# Fitting a minibinder to a cupin surface

The target was a cupin domain-containing protein from Actinomycetes, possibly one domain of a larger chain. Its site combined β-strands with neighbouring loops, mixing hydrophobic and acidic side chains.

Target sequence: MSPPHAGLRAEVIEGTLPAGAAIAYDEPPVPGLEQHLWLLQGRLRLTVQGDTHDLEPGDSLRFRLRGPSRFDCPGPTPARYVLTLVLP

Starting minibinder, 90 residues: SFKRGFKALIKFIKKPDPHEHLLFAYLRLFIRAYQDEIEKSPEAQKLFKKVLEAMKPKKKLLKKVLKQIENDPSYSKYVIKEIKKFLKEN

Modelled complex:
């Protein structure tokens, strides 16, 4: 039986990636962090674990951060998203 | 090992990256994930000081993190104290 946790183990953010912008990471700061991304507006390309996912508004993707990852906004408009980050 | 996570966070902080909201979330989650190690391990304490040094150009964001966590009992008082000390001295 696991002990109860005193605080939240998750964060939720709303973010915007400008058209043409990218975020790339060689290694996650918290390995195994679960991420659930929900795309609200624009287009977003996620490359995680060597797989590329092209998202449109209303799409979501859940993944664990392991190794390199990349977020691209191909445009022409910014990508607005909600991202839930959960500790393993 | 926690050492790789600290080094990865420092690298992420140093990127010329417009995504402050993501860094804000990562800092809070990182502290939550590693605060026990930071309290107990001299190696983690040294690495955490390096994280704070990397945050020097982004002190406004670090202050926002502090405001969010300083009255939250689930965050280590030791870590909160170290952040306050760093901000006072820099």
């Amino acid at each position: 039986m696991s002990p109860p946790h005193a605080g939240l183990r998750a964060e939720v953010i709303e973010g915007t990636l400008p058209a043409g912008a990218a975020i790339a990471y060689d290694e996650p700061p918290v390995p195994g962090l679960e991420q659930h991304l929900w795309l609200l507006q624009g287009r977003l390309r996620l490359t995680v674990q060597g797989d590329t996912h092209d998202l449109e508004p209303g799409d979501s993707l859940r993944f664990r951060l392991r190794g390199p990852s990349r977020f691209d906004c191909p445009g022409p408009t910014p990508a607005r998203y909600v991202l839930t980050l959960v500790l393993p | 090992s926690f050492k790789r996570g600290f080094k990865a966070l420092i690298k992420f902080i140093k990127k010329p990256d417009p995504h402050e909201h993501l860094l804000f979330a990562y800092l809070r989650l990182f502290i939550r994930a590693y605060q026990d190690e930071i309290e107990k391990s001299p190696e983690a304490q040294k690495l955490f000081k390096k994280v704070l040094e990397a945050m020097k150009p982004k002190k406004k964001l670090l202050k926002k993190v502090l405001k969010q966590i300083e009255n939250d009992p689930s965050y280590s008082k030791y870590v909160i104290k170290e952040i306050k000390k760093f901000l006072k001295e820099n």

At the start, the binder's first helix lay along the target's Tyr25 to Pro29 stretch, while its second helix covered strand residues including Glu11, Leu33 and Leu85. All structures and outcomes here came from computation, not experiment. Each candidate carried substitutions in the binder and was compared with the reference, the best design up to that point.

## 1. Lys15Leu and Tyr34Ser

With Lys15Leu and Tyr34Ser, predicted binding was weaker. No reliable pose emerged, but leucine's side chain cannot replace the hydrogen bond from loop residue Lys15 to the target's Ala24 backbone. Tyr34 had only grazed the target.

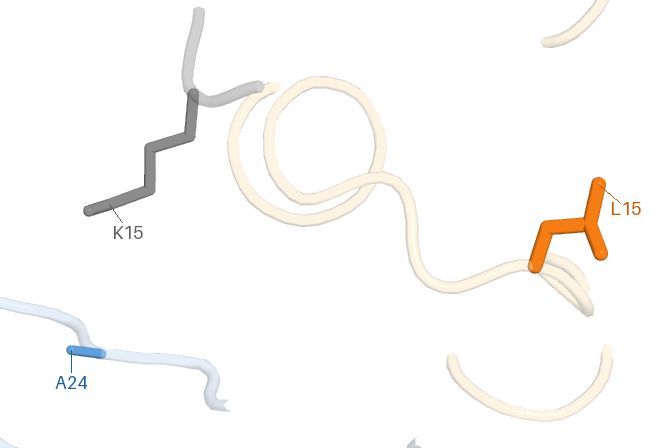
Lys15Leu overlaid on the reference pose near target Ala24, with the old side chain gray, the new one orange and the target blue. In every panel, a dashed line is a polar contact in that particular model; some don't hold up in repeat predictions, and the text doesn't count them.

## 2. Leu9Met, Leu29Val and Arg32His

Leu9Met, Leu29Val and Arg32His left predicted affinity about level. Met9 still met target Pro29, and Val29 preserved most of leucine's packing. His32 lost arginine's hydrogen bond to the target's Leu8 backbone, perhaps offset by new contacts elsewhere.

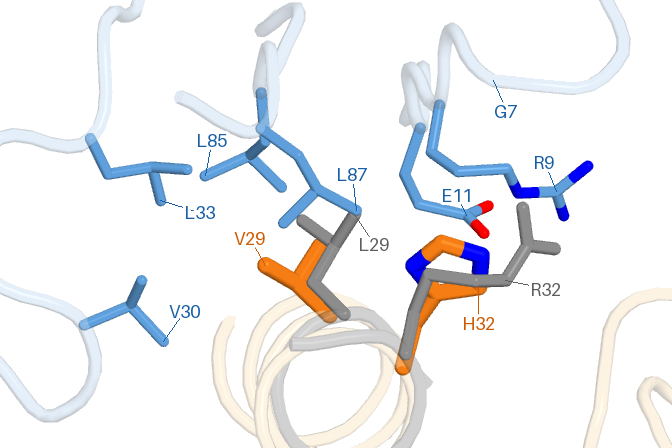
Leu29Val and Arg32His near target Gly7, Glu11, Leu33, Leu85 and Leu87.

## 3. Gly5Ile, Arg28Asn and Ser74Tyr

Combining Gly5Ile, Arg28Asn and Ser74Tyr made the modelled interface deteriorate sharply, leaving the binder's placement uncertain. Removing the salt bridge from second-helix Arg28 to target Glu11 was one plausible cause; added bulk at the other positions was another.

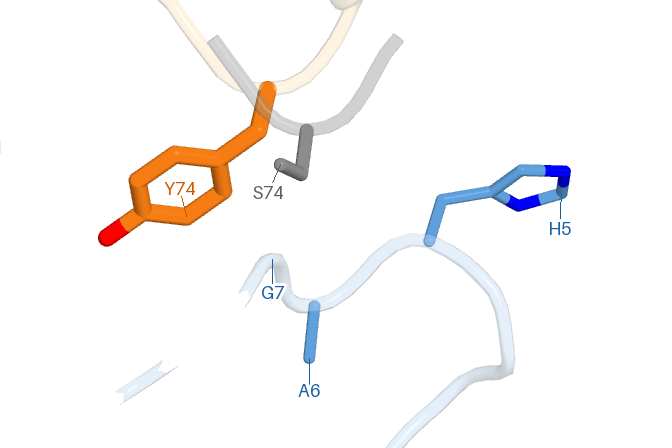
Ser74Tyr beside target His5, Ala6 and Gly7.

## 4. Leu9Gln and Leu22Glu

Leu9Gln with Leu22Glu made little difference to predicted binding. Gln9 stayed against target Pro29. Position 22, in the second helix, traded contact with target Tyr25 for contact with Ile13 and a hydrogen bond to Tyr81, apparently an even exchange.

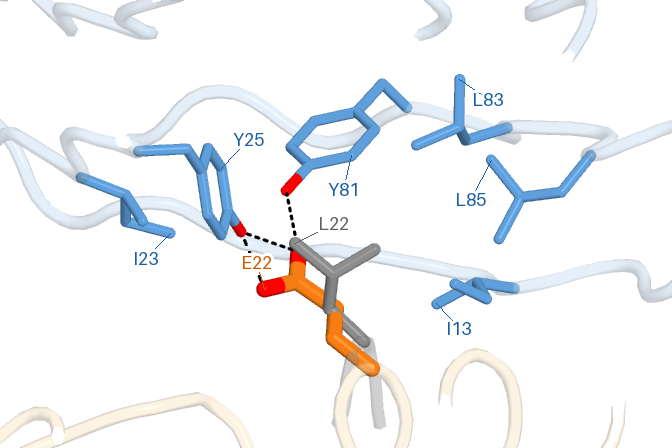
Leu22Glu among target Ile13, Tyr25 and Tyr81.

## 5. His19Glu

After His19Glu, the modelled interaction was essentially unchanged. This loop position stopped resting on target Leu17 and Ile23 and hydrogen-bonded to Tyr81 instead, which may have compensated.

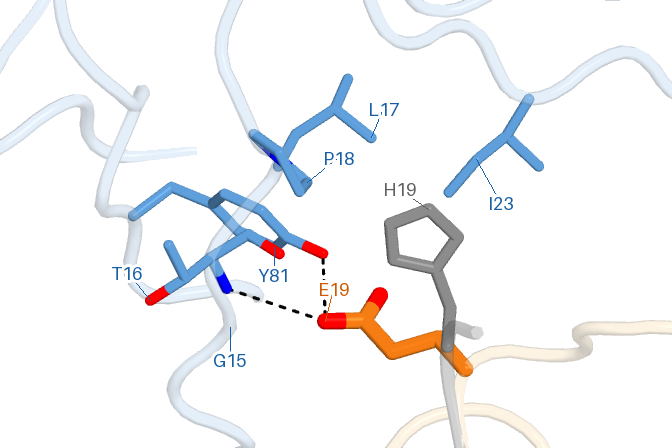
His19Glu with target Leu17, Ile23 and Tyr81.

## 6. Leu9Arg, Leu29Phe and Ala33Ser

Together, Leu9Arg, Leu29Phe and Ala33Ser were predicted to diminish binding greatly. Binder Leu29 had nestled against target Leu33, Leu85 and Leu87, where a rigid ring might fit poorly. Without a dependable pose, the cause remained open.

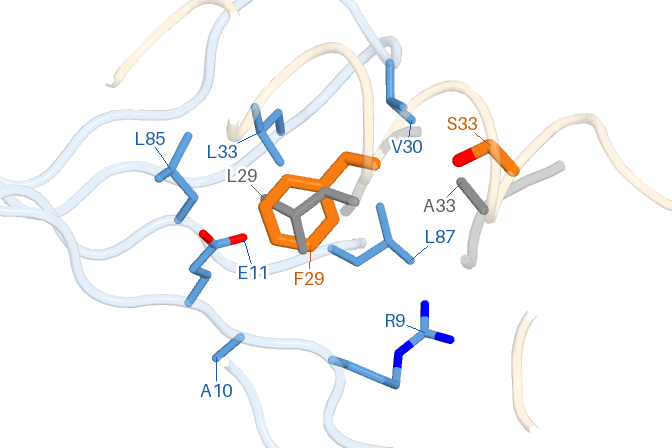
Leu29Phe and Ala33Ser facing target Val30, Leu33, Leu85 and Leu87.

## 7. His21Asn

With His21Asn, predicted affinity rose, and this candidate replaced the starting design as the reference. Histidine had scarcely reached target Ile13, whereas asparagine packed against it. Binder Ala8, Ala25 and Ala33 also gained contacts, suggesting that the smaller residue let the helices settle closer.

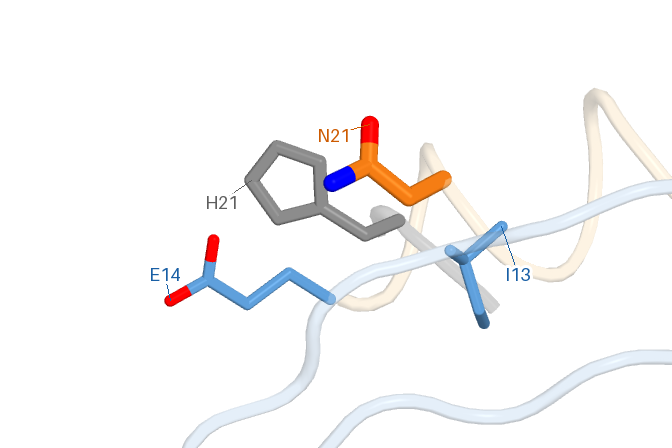
His21Asn beside target Ile13 and Glu14.

## 8. Asp72Glu

Asp72Glu left predicted binding much the same. Neither acidic side chain made a lasting contact with the target from this binder loop.

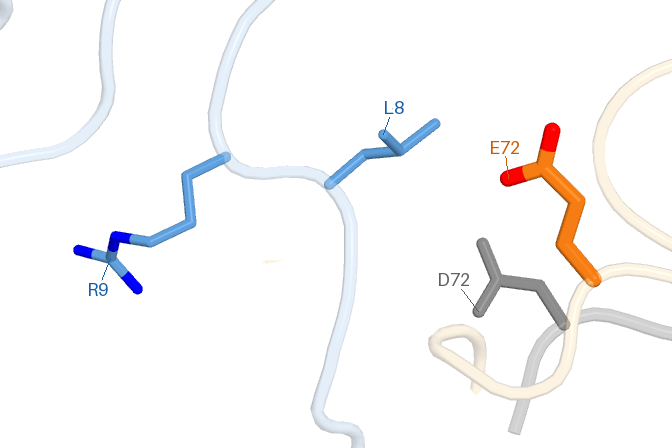
Asp72Glu with target Leu8 and Arg9.

## 9. Leu29Met

Leu29Met made the modelled interaction weaker. Methionine kept target Glu11 and Leu87 and reached Val86, but lost Leu33 and Leu85. A branched side chain probably suited this leucine cluster better, consistent with the earlier tolerance of valine.

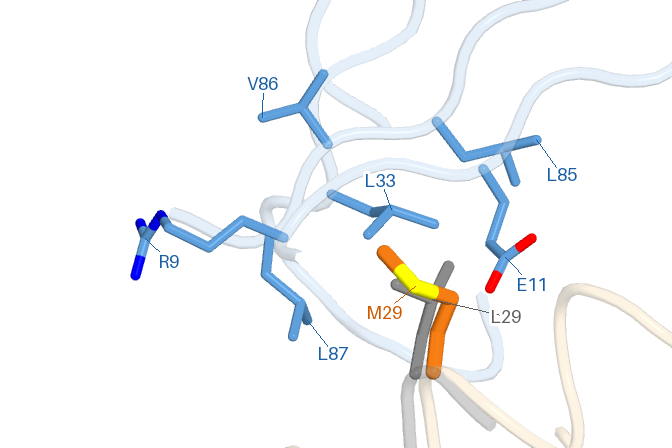
Leu29Met against target Glu11, Leu33, Leu85, Val86 and Leu87.

## 10. Asn21Asp and Ala33Leu

When Asn21Asp was paired with Ala33Leu, predicted affinity fell steeply, and no trustworthy pose was found. Aspartate would put a charge beside the target's hydrophobic Ile13, while leucine might crowd target Val30. Either could have been responsible.

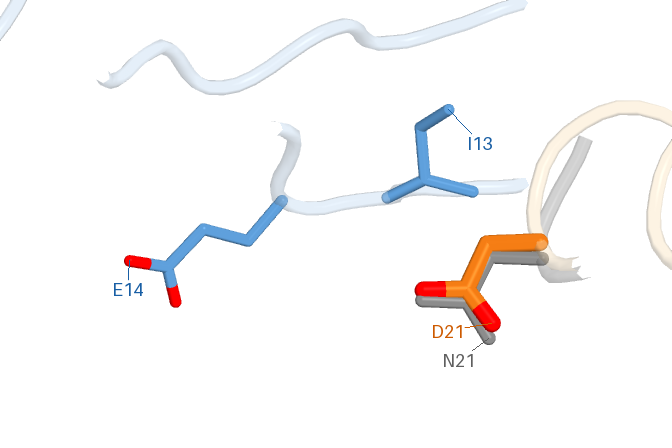
Asn21Asp near target Ile13 and Glu14.

## 11. Tyr26Met

Tyr26Met was predicted to boost binding and was carried forward. Methionine held on to target Pro29 and Leu33 but gave up Leu85. Meanwhile, binder Ala8, Phe12 and Lys15 gained packing against target Glu27, Pro29 and Tyr25, respectively. Replacing the second helix's bulky ring may have given the first helix room to approach.

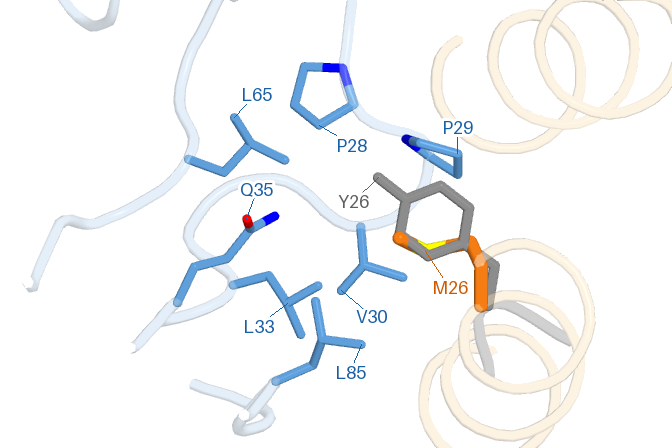
Tyr26Met among target Pro29, Val30, Leu33 and Leu85.

## 12. Gly5Ser, Phe12Met and His19Glu

With Gly5Ser, Phe12Met and His19Glu, the modelled interface improved, and all three entered the reference. Ser5 added a hydrogen bond from the first helix to the target's Pro29 backbone. Met12 retained contact with target Tyr25, while Glu19 lost histidine's hold on target Gly15 and Thr16. The serine bond was an attractive explanation, but it was never tested alone.

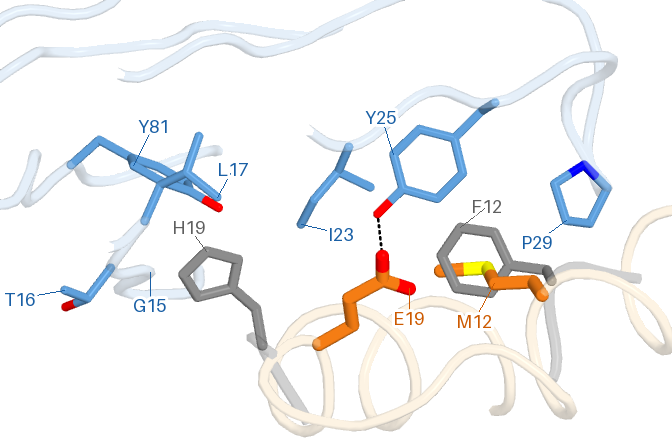
His19Glu and Phe12Met near target Thr16, Ile23, Tyr25 and Pro29.

## 13. Arg4Gln, Leu29Phe and Tyr34Asn

Arg4Gln, Leu29Phe and Tyr34Asn made predicted binding much weaker. Gln4 lost the salt bridge to target Glu27. Phe29 touched more of the target than leucine had, yet binder Ser5, Asn21 and Arg32 all lost hydrogen bonds to the target backbone. The ring may have wedged the surfaces apart, although its effect was not isolated.

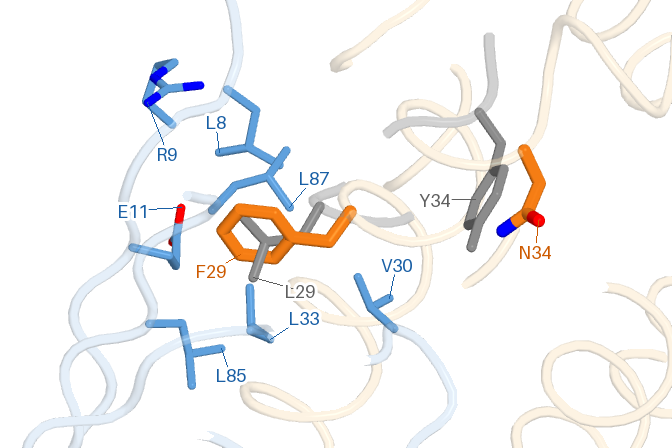
Leu29Phe and Tyr34Asn with target Leu8, Glu11, Leu33, Leu85 and Leu87.

## 14. Arg4Tyr and Ala25Val

Under Arg4Tyr and Ala25Val, predicted affinity fell. Val25 added packing against target Ile13, but Tyr4 found no stable partner. As in the previous candidate, losing arginine's attraction to target Glu27 may have been costly.

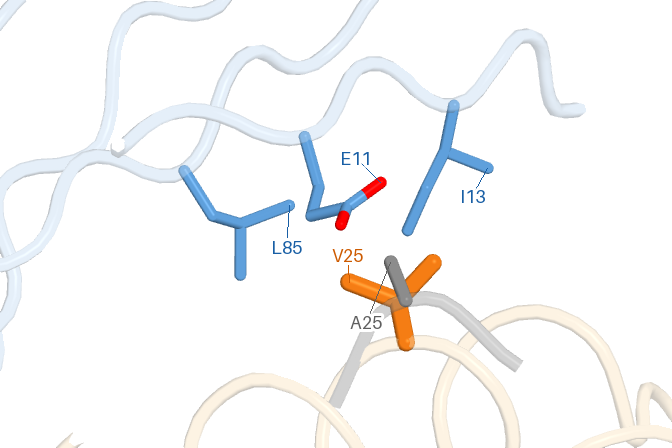
Ala25Val beside target Glu11, Ile13 and Leu85.

## 15. Lys15Gln and Pro18Val

The loop substitutions Lys15Gln and Pro18Val made the modelled interaction stronger, and both were kept. Gln15 preserved lysine's hydrogen bond to the target's Ala24 backbone and its packing against Tyr25. Val18 merely brushed that tyrosine, but the backbone of binder Glu19 now hydrogen-bonded to it. Removing proline's constraint may have allowed the loop to adjust.

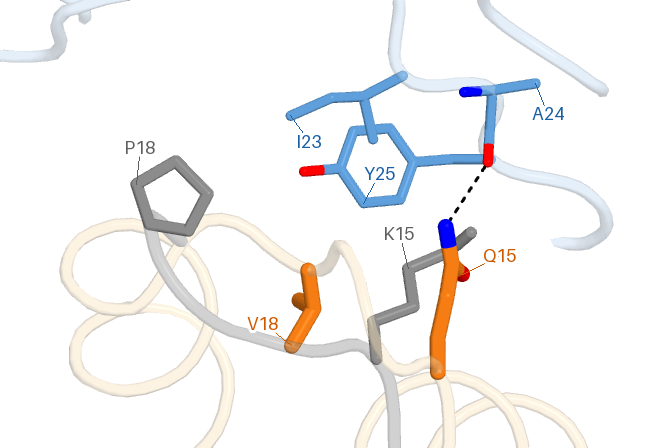
Lys15Gln and Pro18Val along target Ile23, Ala24 and Tyr25.

## 16. Leu22Val, Leu29Gln and Ala33Ile

Leu22Val, Leu29Gln and Ala33Ile were predicted to diminish binding severely. The pose was unresolved, so any explanation was tentative: valine shortened a side chain spanning target Ile13, Tyr25 and Leu85, glutamine brought a polar amide to the leucine cluster, and isoleucine added bulk near target Val30.

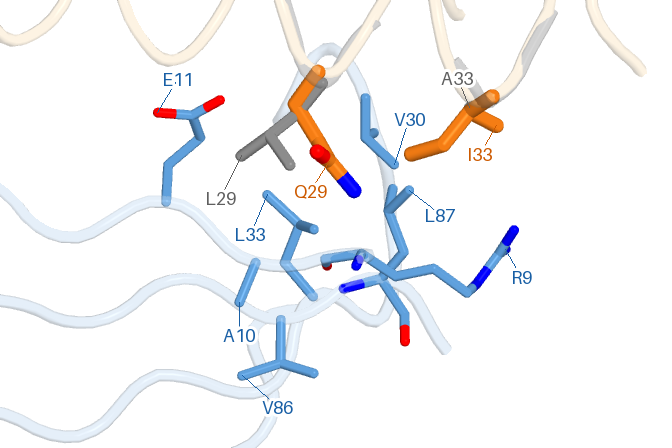
Leu29Gln and Ala33Ile overlaid on the reference pose near target Glu11, Val30, Leu33 and Leu87.

## 17. Gln15Asn

With Gln15Asn, the modelled interface deteriorated. Asparagine carries the same amide on a chain one carbon shorter, and it lost both the hydrogen bond to target Ala24 and the packing against Tyr25. Binder Leu22 also slipped off target Tyr25 and Leu85. Reach appeared to matter here.

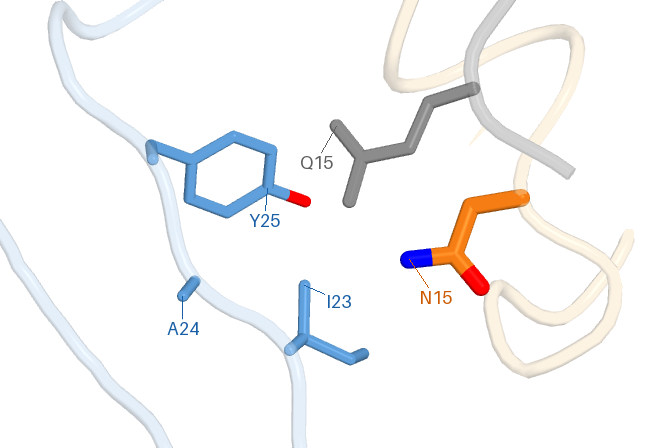
Gln15Asn beside target Ile23, Ala24 and Tyr25.

## What this target wants from a binder

Candidate 15 was the best overall, with predicted binding far stronger than at the start. It carried Gly5Ser, Phe12Met, Lys15Gln, Pro18Val, His19Glu, His21Asn and Tyr26Met.

Final sequence: SFKRSFKALIKMIKQPDVEENLLFAMLRLFIRAYQDEIEKSPEAQKLFKKVLEAMKPKKKLLKKVLKQIENDPSYSKYVIKEIKKFLKEN

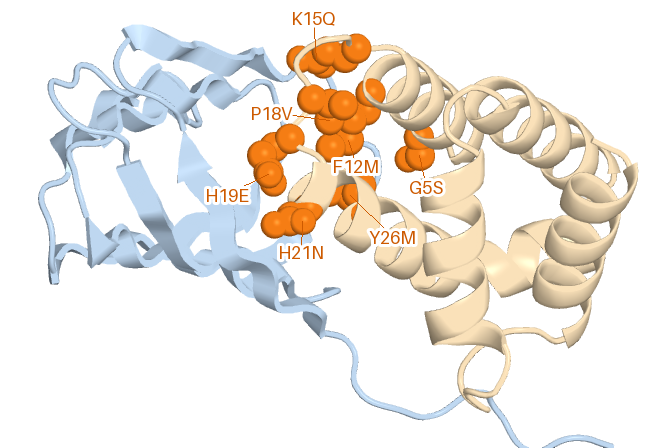
The final complex, with the target pale blue, the binder pale orange and side chains that differ from the start as orange spheres.

The predictions favored a hydrophobic second-helix face of moderate bulk. Binder Leu29 sat against target Leu33, Leu85 and Leu87, while binder Met26 and Phe30 covered target Pro29 and Val30. Binder Leu22 spanned target Ile13, Tyr25 and Leu85, though glutamate was tolerated there in an early pairing. The clearest gains came from smaller residues, Asn21 and Met26, each tested alone.

Around that core, the favored design paired binder Arg4, Lys11 and Arg28 with target Glu27, Asp26 and Glu11, respectively. Binder Ser5, Gln15 and Asn21 hydrogen-bonded to the target backbone, and position 15 appeared to need a donor at least as long as glutamine.

The predictions argued most directly against methionine at binder position 29 and asparagine at 15. Phenylalanine or glutamine at 29, aspartate at 21, anything larger than alanine at 33, and removal of Arg4 or Arg28 also looked unfavorable, though those changes were only seen alongside other substitutions.